How does a small protein persuade a surface to give up its water when that surface mixes oily, aromatic and charged side chains? Burying a greasy group pays only if the shapes agree, and burying a charge is costly unless a partner awaits it. That is the problem at a site of helices and loops on the nitroimidazole reductase NimA from Chitinophaga, a member of the pyridoxamine 5'-phosphate oxidase superfamily. Every structure and every effect on binding here is a model's prediction, not a measurement.

The target: MLGNLLPEQIEDILTRHVTGRIGCTDGQQPYIVPVSYAYNGTYLVAHSKPGLKIDIMRKNAAVCFEVDEIDDLVNWRSVLVRGRYQEVTDPREKYYLMKFLVGHLQQYHASELAVLNEMSKGLDIQGEAPPIIRPIVFKITVIEKTGRYEKGMTGHGMAES

The starting binder, a 68-residue miniprotein: QRRREREREEREVEEWFRDPRLGEDAWILAFFFDDDETGIVLDDLGFDDEEKRLWRLAVKIARRKYFQ

This is the structural model for those sequences.
Amino acid sequence: MLGNLLPEQIEDILTRHVTGRIGCTDGQQPYIVPVSYAYNGTYLVAHSKPGLKIDIMRKNAAVCFEVDEIDDLVNWRSVLVRGRYQEVTDPREKYYLMKFLVGHLQQYHASELAVLNEMSKGLDIQGEAPPIIRPIVFKITVIEKTGRYEKGMTGHGMAES
Amino acid sequence: QRRREREREEREVEEWFRDPRLGEDAWILAFFFDDDETGIVLDDLGFDDEEKRLWRLAVKIARRKYFQ
Repeated sequence: MLGNLLPEQIEDILTRHVTGRIGCTDGQQPYIVPVSYAYNGTYLVAHSKPGLKIDIMRKNAAVCFEVDEIDDLVNWRSVLVRGRYQEVTDPREKYYLMKFLVGHLQQYHASELAVLNEMSKGLDIQGEAPPIIRPIVFKITVIEKTGRYEKGMTGHGMAES
Repeated sequence: QRRREREREEREVEEWFRDPRLGEDAWILAFFFDDDETGIVLDDLGFDDEEKRLWRLAVKIARRKYFQ
């Protein structure tokens, strides 16, 4: 069976995950990459190292965001968000949103060190001592949320959420 | 002597990371914010200029322990 997710199912999926995919473009060619995030019921908060996706979104704030749960070929659900990139530059707001984002990540990791390692992945921290891990923090303000699902049987007898 | 001074500095860092104005998340401020950003946040939290100076010293010590 194929169908549309109910609003509460969309909210639940957005809340339960820490990784999704951002789609962006500054022209004709689309760009899509994974991002670490948290959803507060109103907007998404994410962090990123500097790079191409940030450069693109600074030029064109129109973005989409996708998160899914795929059990197998006939059992999956997917959420699509249409929204806008809003970079957080005020240090007070950045601190508040970082606390929210880190709190969400800690639900999957028990220690401060594990979160530090996650947020520093891909950064070269050799050289100048001591370096600062300075992620870019941003919101995705939500214009529209939609969700799709497929529900079939694979002989596993998986429970429905 | 130098070992004893280092141990004292480490205890001071631990005390600052438990300041109730920062709560359990002091390490976020320590590792993800530069000195200018930190100053703005600490002002908002009610730290005075000497407390901010001591905080910046404590952060330098903490970063060296993590990023060896």

Each mutant carries one change to the binder and is compared with the parent sequence, the best design up to that point.

Begin in the binder's second helix, where Phe32 lies against the target's Met98, Leu116, Met119, Ile133 and Pro135. Could you say whether Phe32Ile is a favourable change?

Result: No, it is predicted to be strongly unfavourable. Isoleucine keeps Met98, Met119 and Pro135 but loses Leu116 and Ile133, and the binder's Val41 leaves the target's Pro91. Being oily is apparently not enough, and a short, branched side chain probably fits this space less well than a flat ring.

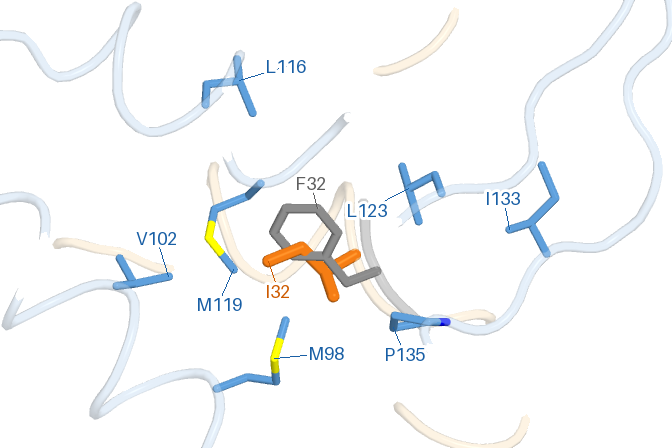
Phe32Ile near the target's Met98, Met119 and Pro135, with the old side chain gray, the new one orange and target residues blue. Here and below, any dashes link polar atoms that lie close in one sampled model; some don't hold up in repeat predictions, and the text doesn't count them.

Arg63, in the binder's fourth helix, rests on the target's Pro130 and Ile132. Is Arg63Lys a gain or a loss, in your view?

Result: Seemingly a wash in the model, so the parent sequence stays. Lysine keeps the positive charge but only grazes Pro130, suggesting that arginine's contacts with this loop contribute little.

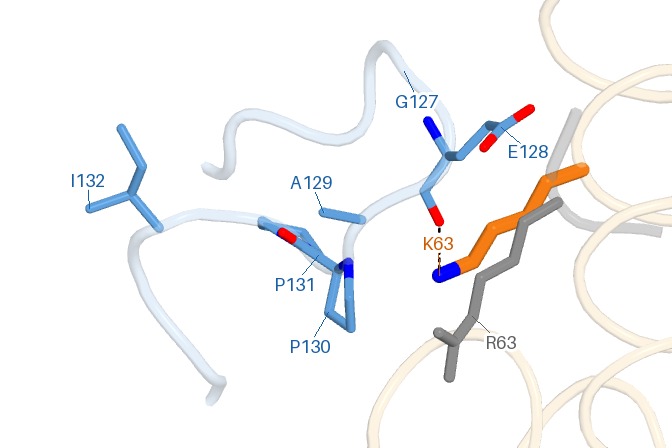
Arg63Lys beside the target's Pro130, Pro131 and Ile132.

In the third helix, the binder's Leu45 just reaches the target's Tyr95. Is the Leu45Phe mutant a weaker or stronger partner?

Result: Stronger, the prediction says, and Leu45Phe enters the parent sequence. Phenylalanine settles against Tyr95, while the binder's Asp25 gains a salt bridge to the target's Lys99. The larger ring plausibly closes a gap that leucine left, covering more of the tyrosine.

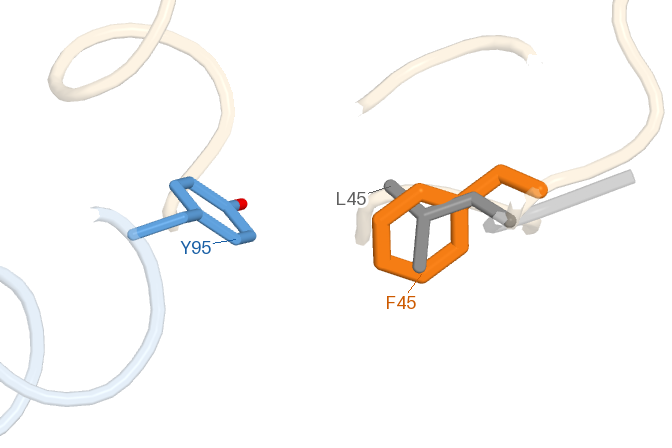
Leu45Phe next to the target's Tyr95.

Asp34, in the loop after the binder's second helix, lies against the target's Arg134 and forms a salt bridge with it. True or false: Asp34Ser is predicted to bind less tightly than the parent sequence.

Result: True, its computed binding is weaker. Serine hardly reaches Arg134. Losing the charge pair may contribute, though aspartate could also help shape the binder's own loop.

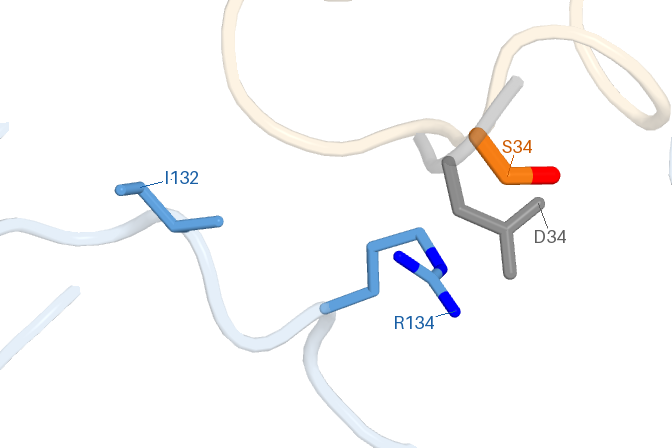
Asp34Ser with the target's Ile132 and Arg134.

Leu29, in the binder's second helix, also touches the target's Tyr95. Would you expect Leu29Phe to destabilise the complex?

Result: Yes, the modelled complex is destabilised. The ring still meets Tyr95, but its neighbours rearrange. The binder's Trp27 trades the target's Glu112, hydrogen bond included, for Met119, and its Phe31 trades Leu116 for Ser120. The binder's Glu24 also approaches the like-charged Glu112. Extra bulk here probably nudges the helix out of place.

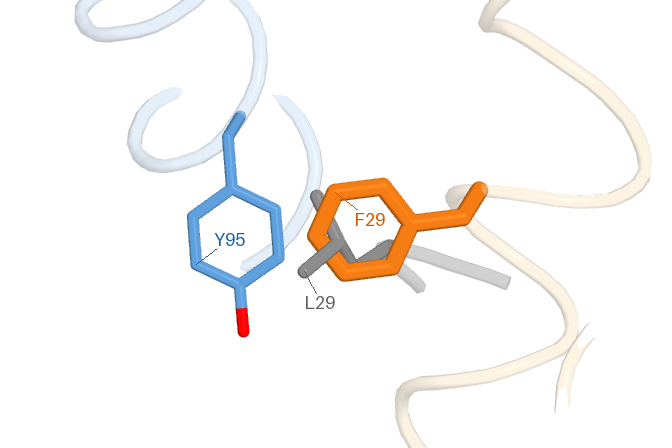
Leu29Phe against the target's Tyr95.

Next door, the binder's Ile28 nestles among the target's Tyr95, Lys99 and Val102. Does Ile28Tyr reduce the predicted affinity?

Result: Yes, predicted affinity falls sharply. The model cannot place this mutant with confidence, so there are no new contacts to trust. A long ring with a polar tip may simply not fit where the helices meet.

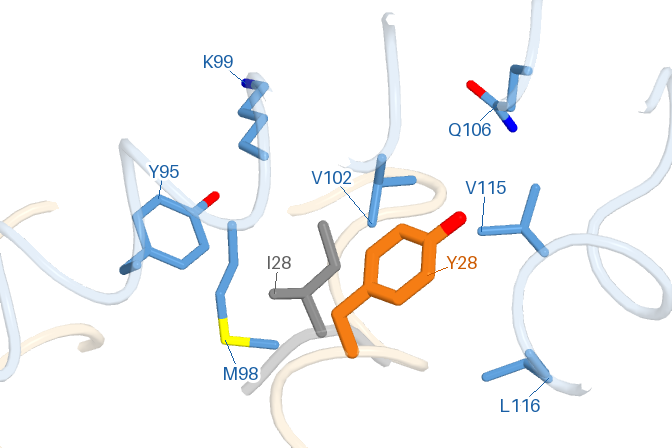
Ile28Tyr with the target's Tyr95, Met98, Lys99 and Val102.

The binder's Trp27 covers the target's Val102, Glu112, Val115 and Leu116, and hydrogen-bonds to Glu112. Is Trp27Tyr a favourable change?

Result: No, it is computed to be unfavourable. Tyrosine keeps most of the packing but loses Val115, and its hydrogen bond goes to the target's Gln106 instead. The broader tryptophan ring likely covers this oily patch better.

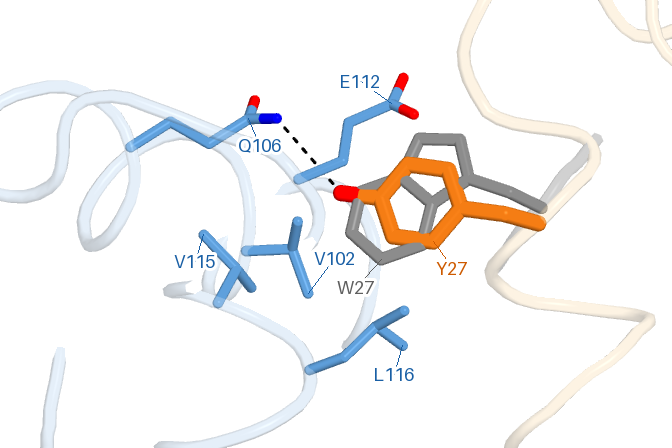
Trp27Tyr among the target's Val102, Gln106, Glu112, Val115 and Leu116.

One helical turn along, the binder's Phe31 leans on the target's Leu116 and shares a backbone hydrogen bond with Ile133. Would you call Phe31Lys a gain or a loss?

Result: A predicted loss. Lysine reaches the target's Met119, Ser120, Leu123 and Pro135 and hydrogen-bonds to the Met119 backbone, but the binder's Trp27 lets go of Val102 and Glu112. New contacts need not be good ones: a charged, flexible chain probably suits these largely nonpolar surroundings poorly.

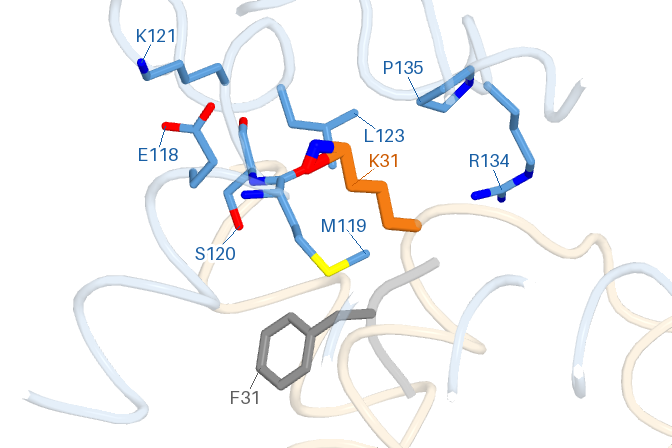
Phe31Lys near the target's Met119, Ser120, Leu123 and Pro135.

Early in the second helix, the binder's Asp25 rests against the target's Lys99 and forms a salt bridge with it. Does Asp25Val make a weaker or stronger partner?

Result: Stronger, according to the model, and Asp25Val joins Leu45Phe in the parent sequence. Valine itself only brushes the target's Tyr95, but the binder shifts. Its Glu24 takes over the salt bridge to Lys99, touches Val102 and hydrogen-bonds to Gln106, while its Trp27 leaves Glu112 and Val115. The benefit likely comes from this reseating more than from anything valine touches.

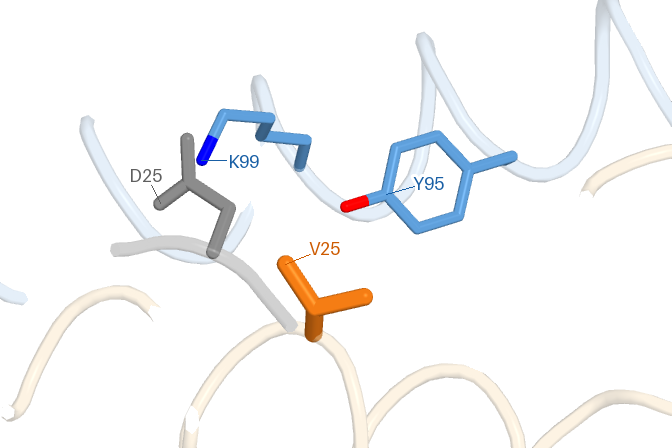
Asp25Val with the target's Tyr95 and Lys99.

In this shifted pose, the binder's Asp34 makes only glancing contact with the target's Arg134. True or false: Asp34Ser is now predicted to bind less tightly than the parent sequence.

Result: True, and by a wide computed margin. Serine grazes Arg134 much as aspartate does, so the local contacts do not explain it. Farther away, the binder's Glu24 loses its salt bridge to Lys99, its Trp27 loses Met119 and its Phe31 loses Ser120. A role for aspartate in shaping the loop would fit both tests of this change.

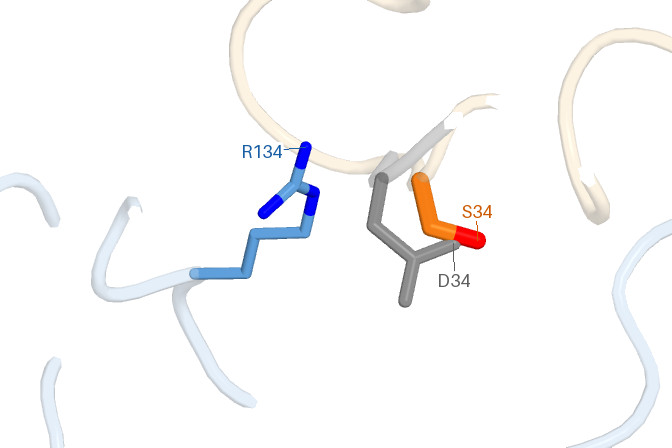
Asp34Ser beside the target's Arg134.

Near the binder's C-terminus, Phe67 sits against the target's Leu123, Ile125 and Ile132. Would you expect Phe67Tyr to destabilise the complex?

Result: Yes, the complex is predicted to be much less stable. Tyrosine abandons this cluster for the target's Ser120. Although contacts appear elsewhere, the binder's Phe31 also loses Leu123 and its Trp27 loses Met119. The added hydroxyl probably finds no partner among the aliphatic side chains and draws the ring away.

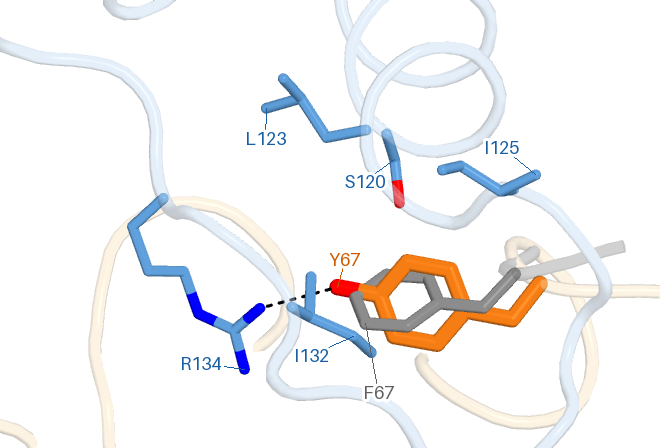
Phe67Tyr with the target's Ser120, Leu123, Ile125 and Ile132.

The binder's Phe31 now spans the target's Leu116, Met119, Ser120 and Leu123. Does Phe31Lys reduce the predicted affinity in this setting?

Result: Yes, the expected affinity drops steeply. Lysine instead touches the target's Pro135 and makes a backbone hydrogen bond with Arg134, while the binder's Phe32 loses Met119 and its Phe67 loses Ile125. The ring covers more in this pose, which may be why removing it costs more than before.

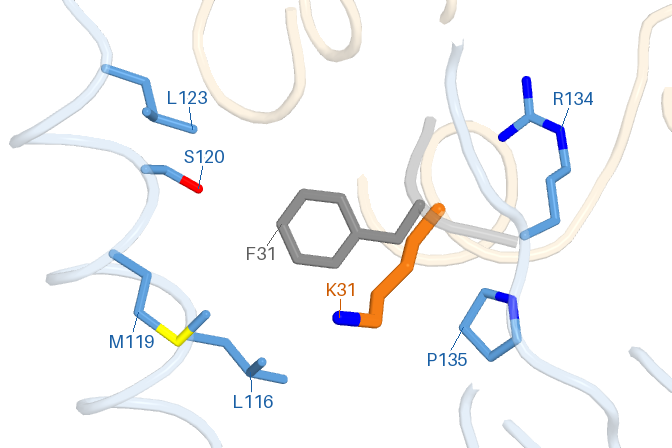
Phe31Lys amid the target's Leu116, Met119, Leu123, Arg134 and Pro135.

The binder's Ala30, in the same helix, meets the target through a backbone hydrogen bond with Arg134. Could you say whether Ala30Trp is favourable?

Result: No, the model finds it highly unfavourable. The hydrogen bond survives, but tryptophan adds no packing against the target. The binder's Phe31 loses Met119 and Ser120, and its Glu24 loses the bond to Gln106. Perhaps the large ring crowds the binder's own fold and disturbs the interface indirectly.

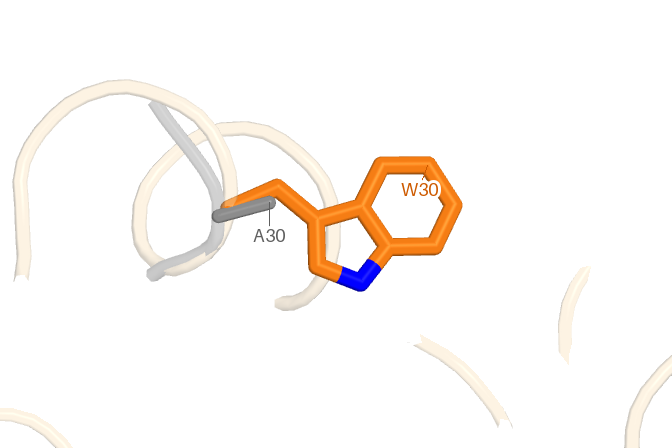
Ala30Trp, with no target residue near enough to be drawn.

Val41, in the binder's third helix, fits against the target's Pro91 and Tyr95. Is Val41Phe a gain or a loss?

Result: A heavy loss in the prediction, with no reliable placement of the binder. Unlike Leu45, valine is already in close contact, so a ring here probably has nowhere to go.

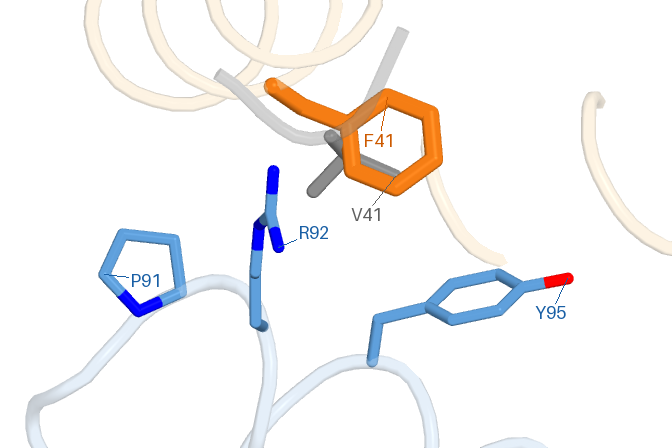
Val41Phe by the target's Pro91, Arg92 and Tyr95.

Return to the binder's Phe31, lying across the target's Leu116, Met119, Ser120 and Leu123. Is the Phe31Trp mutant a weaker or stronger partner?

Result: Far weaker, as modelled. Tryptophan keeps Ser120 and Leu123 and reaches Ile125, but gives up Leu116 and Met119, and the binder's Phe32 loses the target's Val137. Taken with the lysine mutants, this suggests that the position needs both a nonpolar surface and the right size.

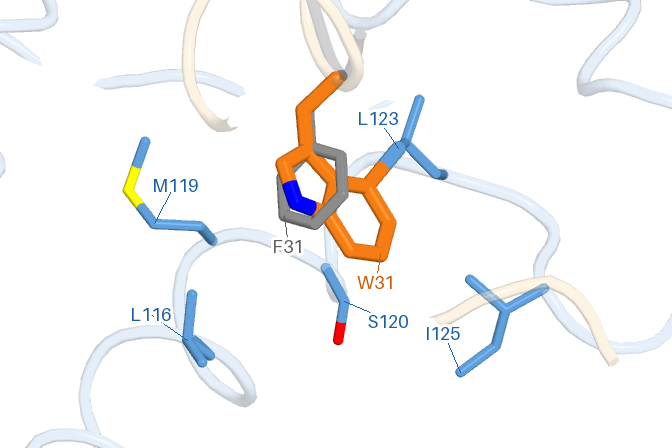
Phe31Trp with the target's Leu116, Met119, Ser120, Leu123 and Ile125.

In the third helix, the binder's Glu37 touches the target's Pro91 and forms a salt bridge with Lys94. True or false: Glu37Gln is predicted to bind less tightly than the parent sequence.

Result: True, much less tightly in the model. The binder adopts a different pose, with glutamine against the target's Tyr95. Since the side chains are nearly the same shape, the charge pair with Lys94 probably helps fix the binder's position.

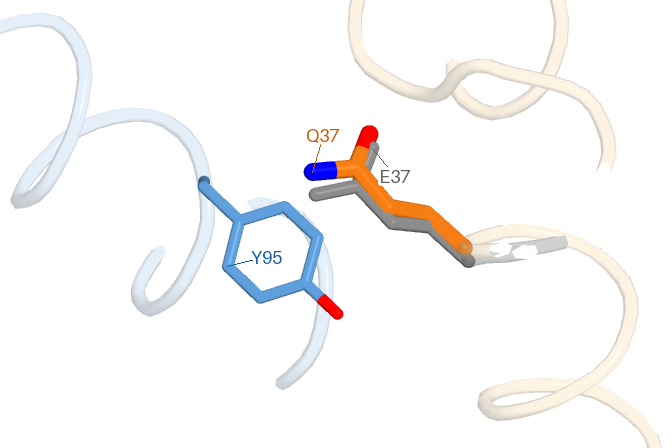
Glu37Gln near the target's Tyr95, with the old binder laid onto the new pose.

The binder's Glu24 pairs with the target's Lys99, touches Val102 and hydrogen-bonds to Gln106. Would you expect Glu24Asn to destabilise the complex?

Result: No, predicted stability stays about the same, and the parent sequence is retained. Asparagine keeps only the bond to Gln106. Elsewhere the binder's Ile28 gains Met98 and its Tyr66 hydrogen-bonds to Ser120, while its Trp27 loses Val102 and its Phe32 loses Val137. Either this salt bridge is worth little or the new contacts offset its loss.

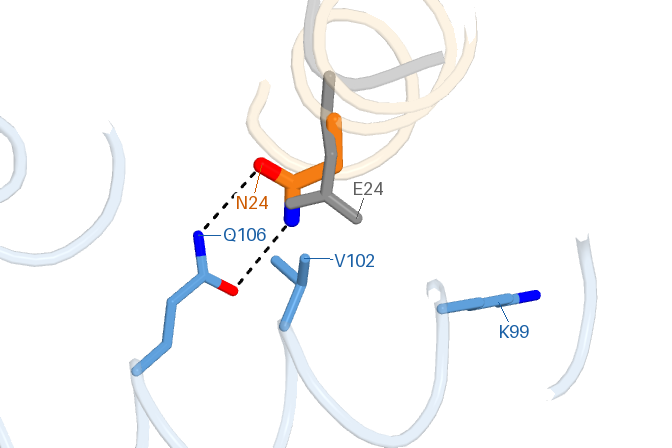
Glu24Asn with the target's Lys99, Val102 and Gln106.

The binder's Phe32 now sits among the target's His47, Met98, Met119, Pro135 and Val137, with a backbone hydrogen bond to Lys94. Does Phe32Trp reduce the predicted affinity?

Result: Yes, computed affinity falls a long way. Tryptophan keeps Met98, Pro135 and the hydrogen bond but loses His47, Met119 and Val137, and the binder's Phe31 and Trp27 also shed contacts. With isoleucine apparently too short and tryptophan too broad, this pocket seems sized for phenylalanine.

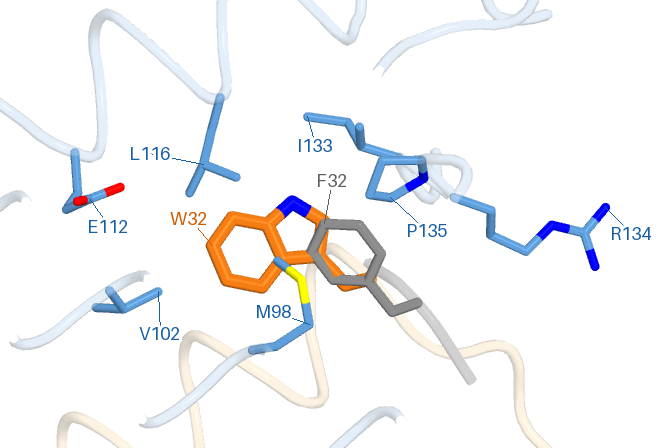
Phe32Trp near the target's Met98, Leu116, Arg134 and Pro135.

The best design overall carries Leu45Phe and Asp25Val. It is predicted to bind far better than the starting binder, with a confidently modelled interface.

Its sequence: QRRREREREEREVEEWFRDPRLGEVAWILAFFFDDDETGIVLDDFGFDDEEKRLWRLAVKIARRKYFQ

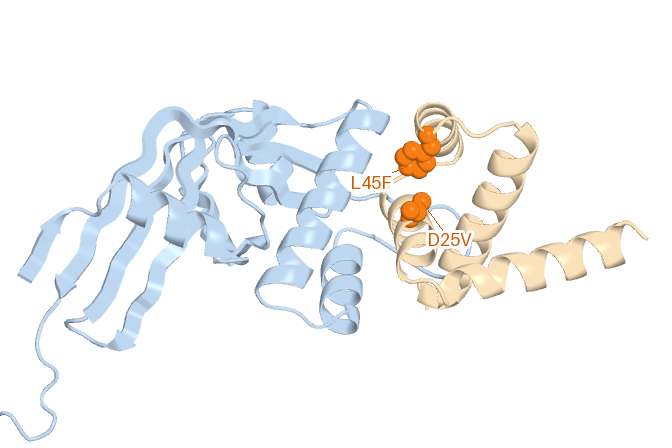
The final complex, with the target pale blue, the binder pale orange and the side chains that differ from the start as orange spheres.

So what does this target want from a binder? The predictions favour a closely fitted hydrophobic face on the second helix: tryptophan at 27 over the target's Val102, Leu116 and Met119, compact isoleucine at 28, and phenylalanines at 31 and 32 on the surface around Met98, Met119 and Pro135. Around the target's Tyr95, they favour a ring at binder position 45, where there is room, but leucine at 29 and valine at 41. Phenylalanine at 67 suits the target's aliphatic Leu123, Ile125 and Ile132.

Among the binder's charges, the predictions favour keeping Glu37 opposite the target's Lys94 and Asp34 in the loop, while valine is preferred to aspartate at 25. Positions 24 and 63 tolerate the polar replacements tried. What they warn against is extra bulk at 28 through 32 or at 41, smaller side chains at 27 or 32, and a charge or hydroxyl on the oily surfaces met by 31 and 67.